User: This site on Zymomonas mobilis ribonuclease H sets a strand's backbone beside helices that mix greasy and charged side chains. How can a minibinder satisfy both kinds of chemistry?

Target: MPDSSTQDKIVMIATDGACKGNPGFGGWGALLRYQGHEKAISGSENPTTNNRMELQAVIEALSCLKKPCQIELSTDSKYVMDGLTRWIHGWQKNGWLTAAKKPVKNADLWKQLLALTRQHDIAWKWVKGHAGHPDNERADQLASDAAIALMQQEKA

Starting binder: MTWQDIDKIMKSLGWYLNIRLNFIDSKGIKYIIMYYEKDGYTLTIRFYPKKGLIIAKLEKDKELNQ

The two are predicted to dock like this:
Amino acid sequence: MPDSSTQDKIVMIATDGACKGNPGFGGWGALLRYQGHEKAISGSENPTTNNRMELQAVIEALSCLKKPCQIELSTDSKYVMDGLTRWIHGWQKNGWLTAAKKPVKNADLWKQLLALTRQHDIAWKWVKGHAGHPDNERADQLASDAAIALMQQEKA
Amino acid sequence: MTWQDIDKIMKSLGWYLNIRLNFIDSKGIKYIIMYYEKDGYTLTIRFYPKKGLIIAKLEKDKELNQ
């Protein structure tokens, strides 16, 4: 009888971004798991950067959810984690500007992410890339495949 | 002790909770970062509910003067 725990009500999300060049052909991927169900999503963009694709993956995964959820979200992006743990509170207070009074890089995506974080109960987890985290490895493959597919489509 | 117990105390002292974020560290331990604002200061609280550990950092906000 022990499986009706809070664990069963948590949406597990793994996200990753990929980019061929900086800027270049990019892809993002996410894997969502809930109560034995799995959903894989991905997309692509050109031109873009790796950091933009890492943010986009999180935004798209959270945007899939139709109602407030409890979430454990894993990413190998130090850029996303540094933003959450070090930068975003200051950016919100100062109107999303650098010290030079220019827009913070990727402010458009950071604003979307912040709004989404207020809709859900998210526990953020950093995972080391390529270190045996199967869901994150699948998200990486989704992102990479999407970037490559866009490259091939534009070449054709 | 819960983050809500901390929040009640902070609010009674006049602090405004700006952002609360939940994390899991590399050892699987949950922690919470809370950013409080008051009178041009930011108080950052890192709270580990299971350990009862609270780490706080007070910083004066920088002004975009002018």

Advisor: It has to cover nonpolar surface while leaving polar groups either a partner or access to water. The structures and binding effects discussed here may be plausible, but all are computed, not measured.

User: What do Ile19→Leu and Tyr35→Phe do, on the binder's first and second strands?

Advisor: The design is predicted to bind better, and both are kept. Ile19 touches the target's Ile88, His89 and Gln92, whereas leucine retains only His89. Phe35 also stays against His89, and trades tyrosine's hydrogen bond to the target's Thr85 backbone for packing against that residue. This comparison cannot divide the credit.

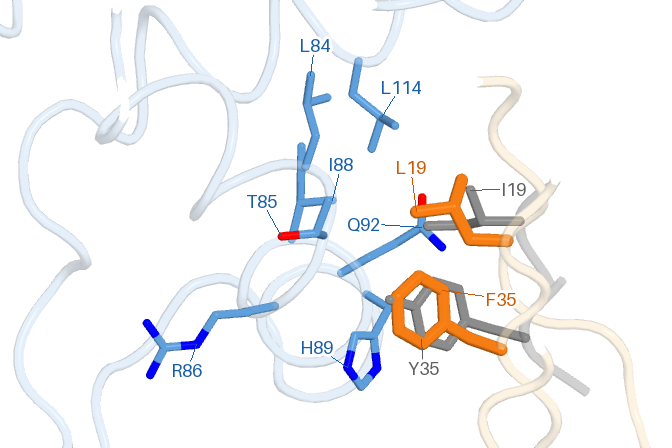
Ile19→Leu and Tyr35→Phe, with old side chains gray, new ones orange, and target residues including Thr85, Ile88 and His89 blue. Each close-up shows one of several predicted models, with close polar atoms joined by dashes; the description keeps to bonds found in a majority of the models.

User: And Leu21→Val, on the first strand, with Phe35→Lys?

Advisor: Predicted binding is far worse, so neither stays. The shorter valine hardly reaches the target's Leu84, where leucine rests. Lys35 keeps the target's His89 but loses Thr85, and the binder's Ile33 loses Thr85 too. Thinner nonpolar packing is a likely cause, though either substitution could dominate.

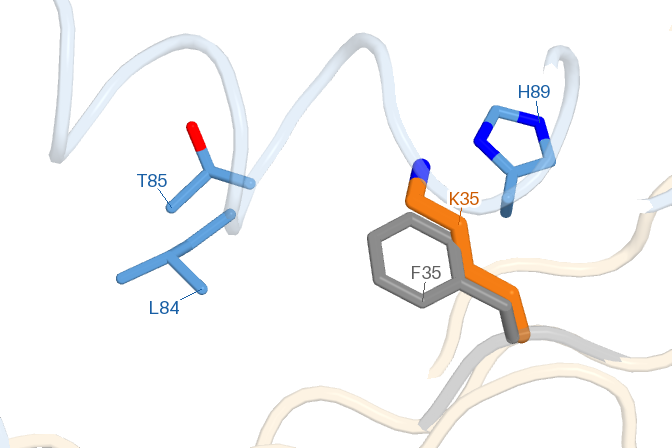
Phe35→Lys beside target Leu84, Thr85 and His89.

User: What about Thr42→Leu, on the third strand?

Advisor: It is predicted to bind about as well as the best design so far, and is not adopted. Threonine only grazes the target's His89 and Lys93. Leucine settles against His89, but the binder's Asn18 loses its hydrogen bond to the His89 backbone, perhaps offsetting the gain.

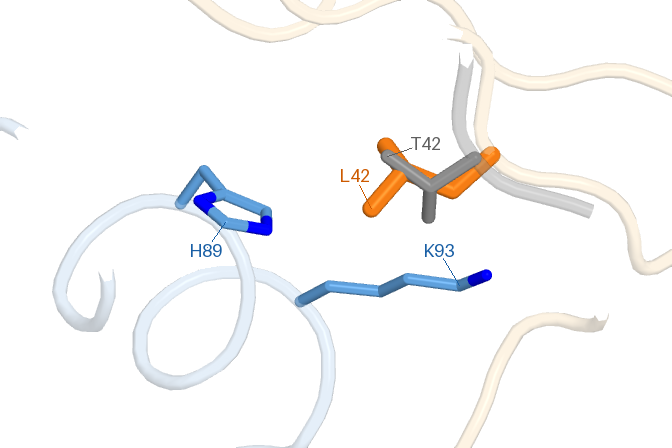
Thr42→Leu beside target His89 and Lys93.

User: How does Tyr16→Lys fare, on the first strand?

Advisor: Predicted binding hardly moves, and tyrosine stays. Neither side chain makes lasting contact with the target, which probably explains the indifference.

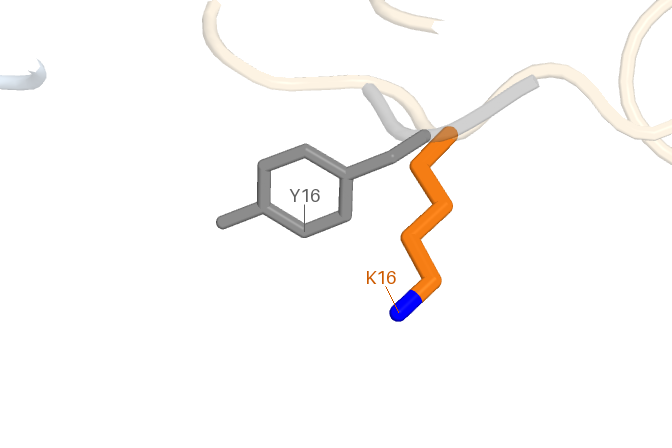
Tyr16→Lys, with no target residue near enough to draw.

User: And Glu37→Asp, on the second strand?

Advisor: This design is expected to bind about equally well, so glutamate remains. Both acids lie against the target's Lys93 and form a salt bridge with it. The flexible lysine can presumably accommodate either length.

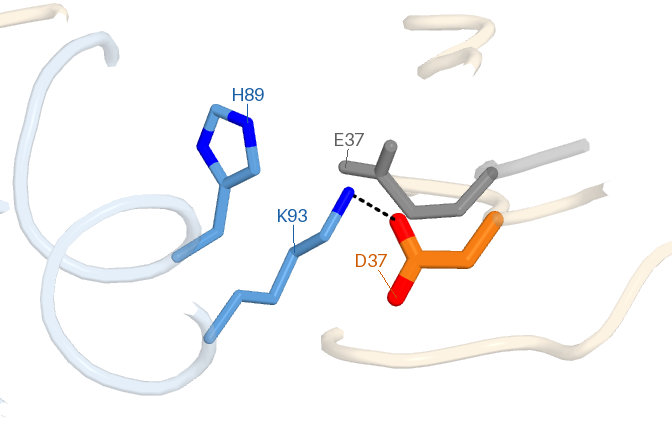
Glu37→Asp beside target His89 and Lys93.

User: What happens with Phe35→Tyr?

Advisor: It is predicted to bind worse, so Phe35 stays. Tyrosine regains its hydrogen bond to the target's Thr85 backbone in place of packing there, while the binder's Asn18 loses its bond to the target's His89 backbone. This isolates the hydroxyl, whose hydrogen bond may not repay the cost of shedding water.

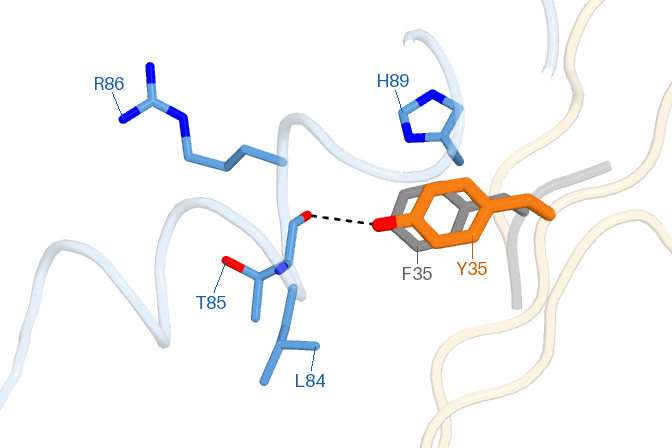
Phe35→Tyr beside target Leu84, Thr85, Arg86 and His89.

User: What of Asn18→Met, on the first strand?

Advisor: The prediction is essentially unchanged, and asparagine is retained. Its hydrogen bonds to the target's Gln92 and His89 backbone give way to methionine packing against Lys93, which loses its salt bridge with the binder's Glu37. These polar contacts appear replaceable.

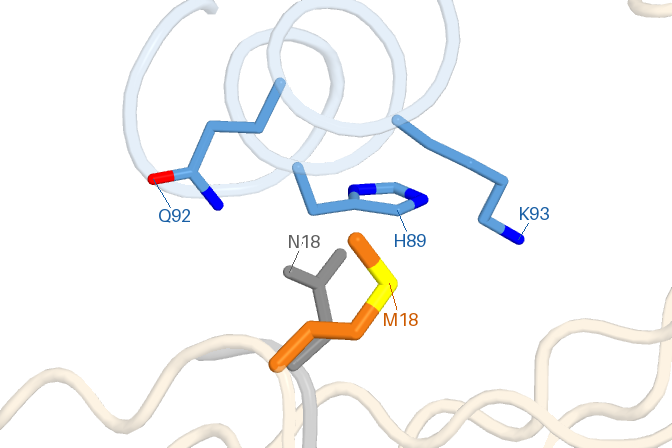
Asn18→Met beside target His89, Gln92 and Lys93.

User: And Glu37→Ser?

Advisor: It is predicted to bind much the same, and is set aside. Serine replaces the salt bridge to the target's Lys93 with a hydrogen bond, while contacts around the target's His89 rearrange. A negative charge seems optional here.

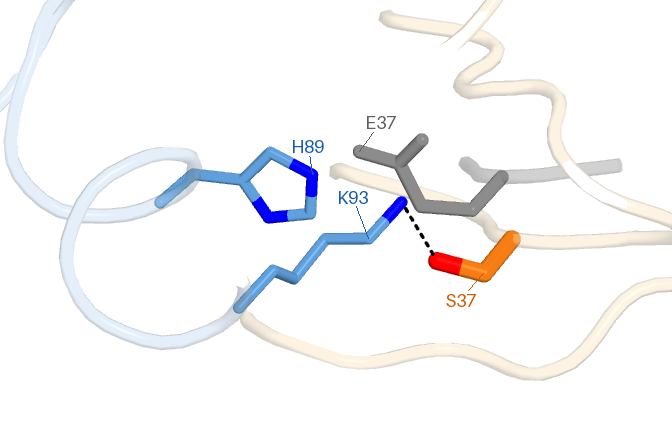
Glu37→Ser beside target His89 and Lys93.

User: How about Asn22→Leu with Ile24→Asp, both on the first strand?

Advisor: The pair is predicted to bind far worse and is dropped. Leu22 exchanges a hydrogen bond to the target's Asp121 for packing against Ile122 and Ala123. Ile24 lies across the target's Glu72, Ala123 and Lys125; aspartate keeps only the Lys125 packing and brings its negative charge near Glu72. Both positions retain their backbone hydrogen bonds with the target's Trp124, so the side chains are the likely trouble.

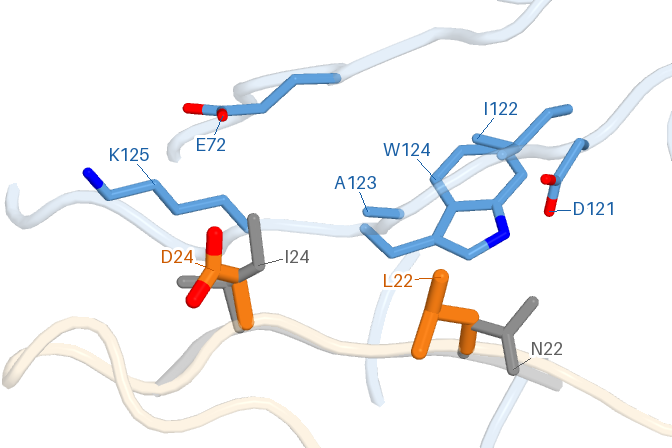
Asn22→Leu and Ile24→Asp beside target Glu72 and Asp121 through Lys125.

User: What does Leu21→Phe do?

Advisor: This design is predicted to bind slightly better and becomes the best design so far. Leucine contacts only the target's Leu84, while the ring also reaches Ile88 and Leu114. The binder's Leu19 gains contact with Ile88 too. The larger side chain plausibly fills this hydrophobic patch more fully.

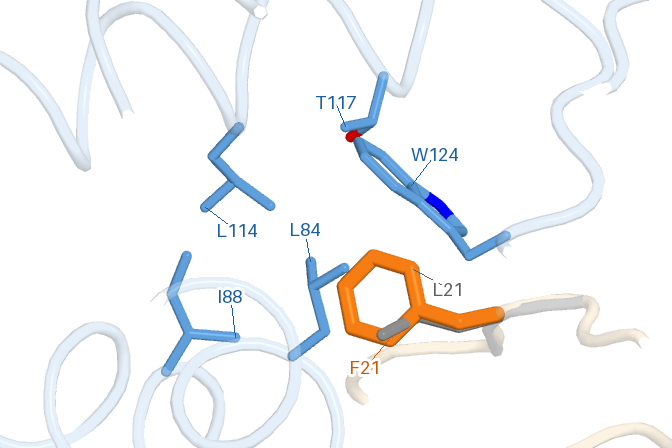
Leu21→Phe among target Leu84, Ile88, Leu114, Thr117 and Trp124.

User: And Ile24→Asp by itself?

Advisor: Far worse binding is predicted, so isoleucine stays. The backbone pairing with the target's Trp124 survives, but packing against Glu72 and Ala123 disappears, and two acids again sit close together. Aspartate is thus enough for a large penalty without Asn22→Leu, probably through both repulsion and lost packing.

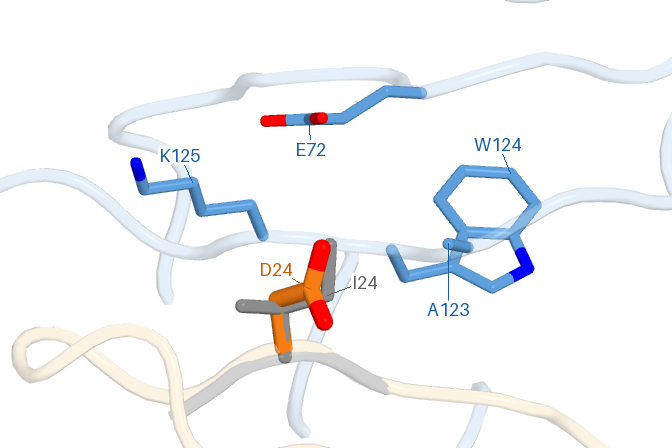
Ile24→Asp beside target Glu72, Ala123, Trp124 and Lys125.

User: What about Lys62→Glu, in the loop near the binder's C terminus?

Advisor: It is predicted to bind better and is carried forward. Neither residue touches the target steadily, so direct contacts do not explain this. Nearby, the binder's Leu64 gains packing against the target's His89 and Lys93, and the binder's Asn65 forms a hydrogen bond to the target's Trp87 backbone. Reversing the charge may help the tail settle there.

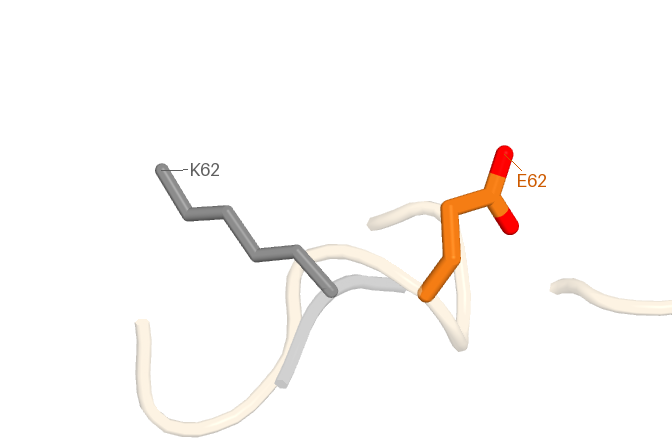
Lys62→Glu, with no target residue near enough to draw.

User: And Ser26→Glu with Lys27→Asp, in the loop after the first strand?

Advisor: Together they leave predicted binding about level, and neither is kept. Both original residues lack steady target contacts. Glu26 reaches the target's Trp126 to no evident benefit, while Asp27 remains unengaged.

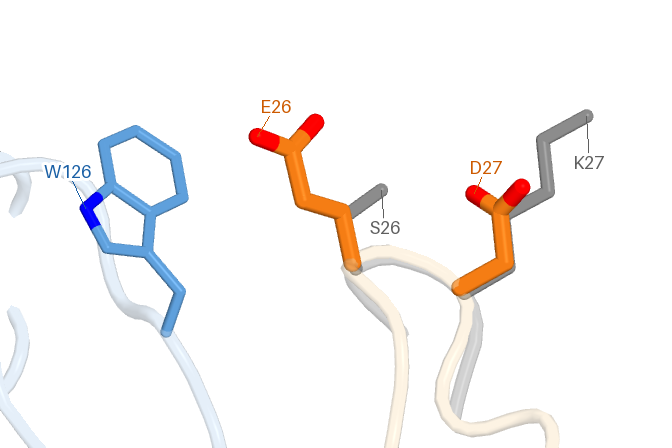
Ser26→Glu and Lys27→Asp with target Trp126.

User: How does Glu37→Asp fare now that the binder carries Phe21 and Glu62?

Advisor: Again no real change in binding is predicted, and glutamate stays. Aspartate preserves the salt bridge with the target's Lys93 and adds a hydrogen bond to His89. However, the binder's Leu19 and Phe21 lose the target's Ile88 and Leu114 respectively, which may cancel any gain.

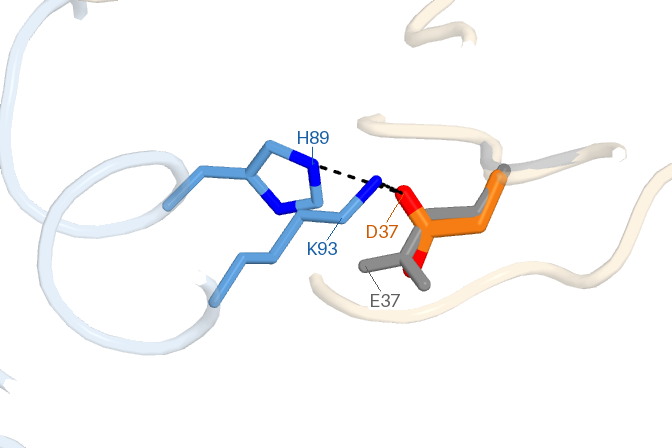
Glu37→Asp with target His89 and Lys93.

User: What do Phe21→Glu and the tail's Leu64→Tyr do together?

Advisor: This design is predicted to bind far worse, and neither substitution is kept. Glu21 forms a hydrogen bond with the target's Trp124 but abandons the ring's packing against Leu84, Ile88 and Leu114. Tyr64 keeps leucine's contacts with the target's His89 and Gly90, loses Lys93, and adds hydrogen bonds to His89 and the Ala99 backbone. A charge at the hydrophobic patch is the likelier culprit, but the two effects are not separated.

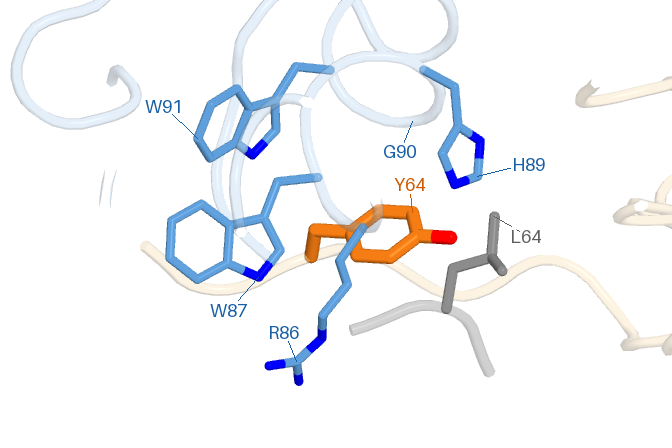
Leu64→Tyr, with the old binder laid onto the new pose, near target Trp87, His89 and Gly90.

User: And Ile32→Thr, on the second strand?

Advisor: It is predicted to bind about as well as the best design so far, and is not taken up. Neither side chain has a steady partner on the target. The binder's Asn22 loses its hydrogen bond to the target's Asp121, apparently at little cost.

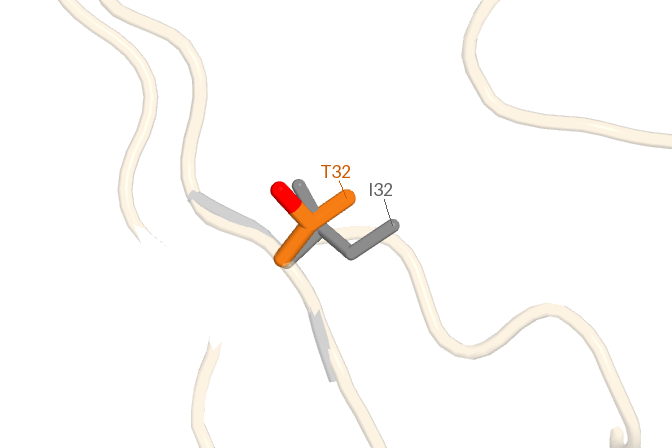
Ile32→Thr, with no target residue near enough to draw.

User: Which design is best overall?

Advisor: The one carrying Ile19→Leu, Leu21→Phe, Tyr35→Phe and Lys62→Glu. It is predicted to bind far better than the start, with a confidently modelled interface.

Final binder: MTWQDIDKIMKSLGWYLNLRFNFIDSKGIKYIIMFYEKDGYTLTIRFYPKKGLIIAKLEKDEELNQ

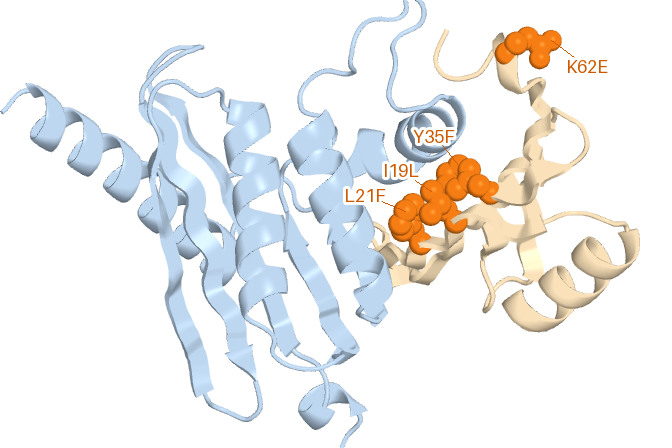
The final complex, with the target pale blue, the binder pale orange, and side chains that differ from the start as orange spheres.

User: What does this target want from a binder?

Advisor: The predictions favor a strand whose positions 22 and 24 pair with the target's Trp124 backbone, supported by nonpolar side chains. The binder's Leu19 and Phe21 cover the target's Ile88 and Leu114, while the binder's Phe23 meets the target's Met81, Leu84, Thr85 and Trp124. Isoleucine suits binder position 24, and phenylalanine suits 35 better than tyrosine. Glutamate is favored over lysine at 62, probably indirectly, whereas 18, 37 and 42 tolerate the alternatives tried.

The predictions most clearly disfavor aspartate at binder position 24, beside the target's Glu72. Small or charged residues at 21 and lysine at 35 also look unfavorable, though that evidence comes only from paired substitutions.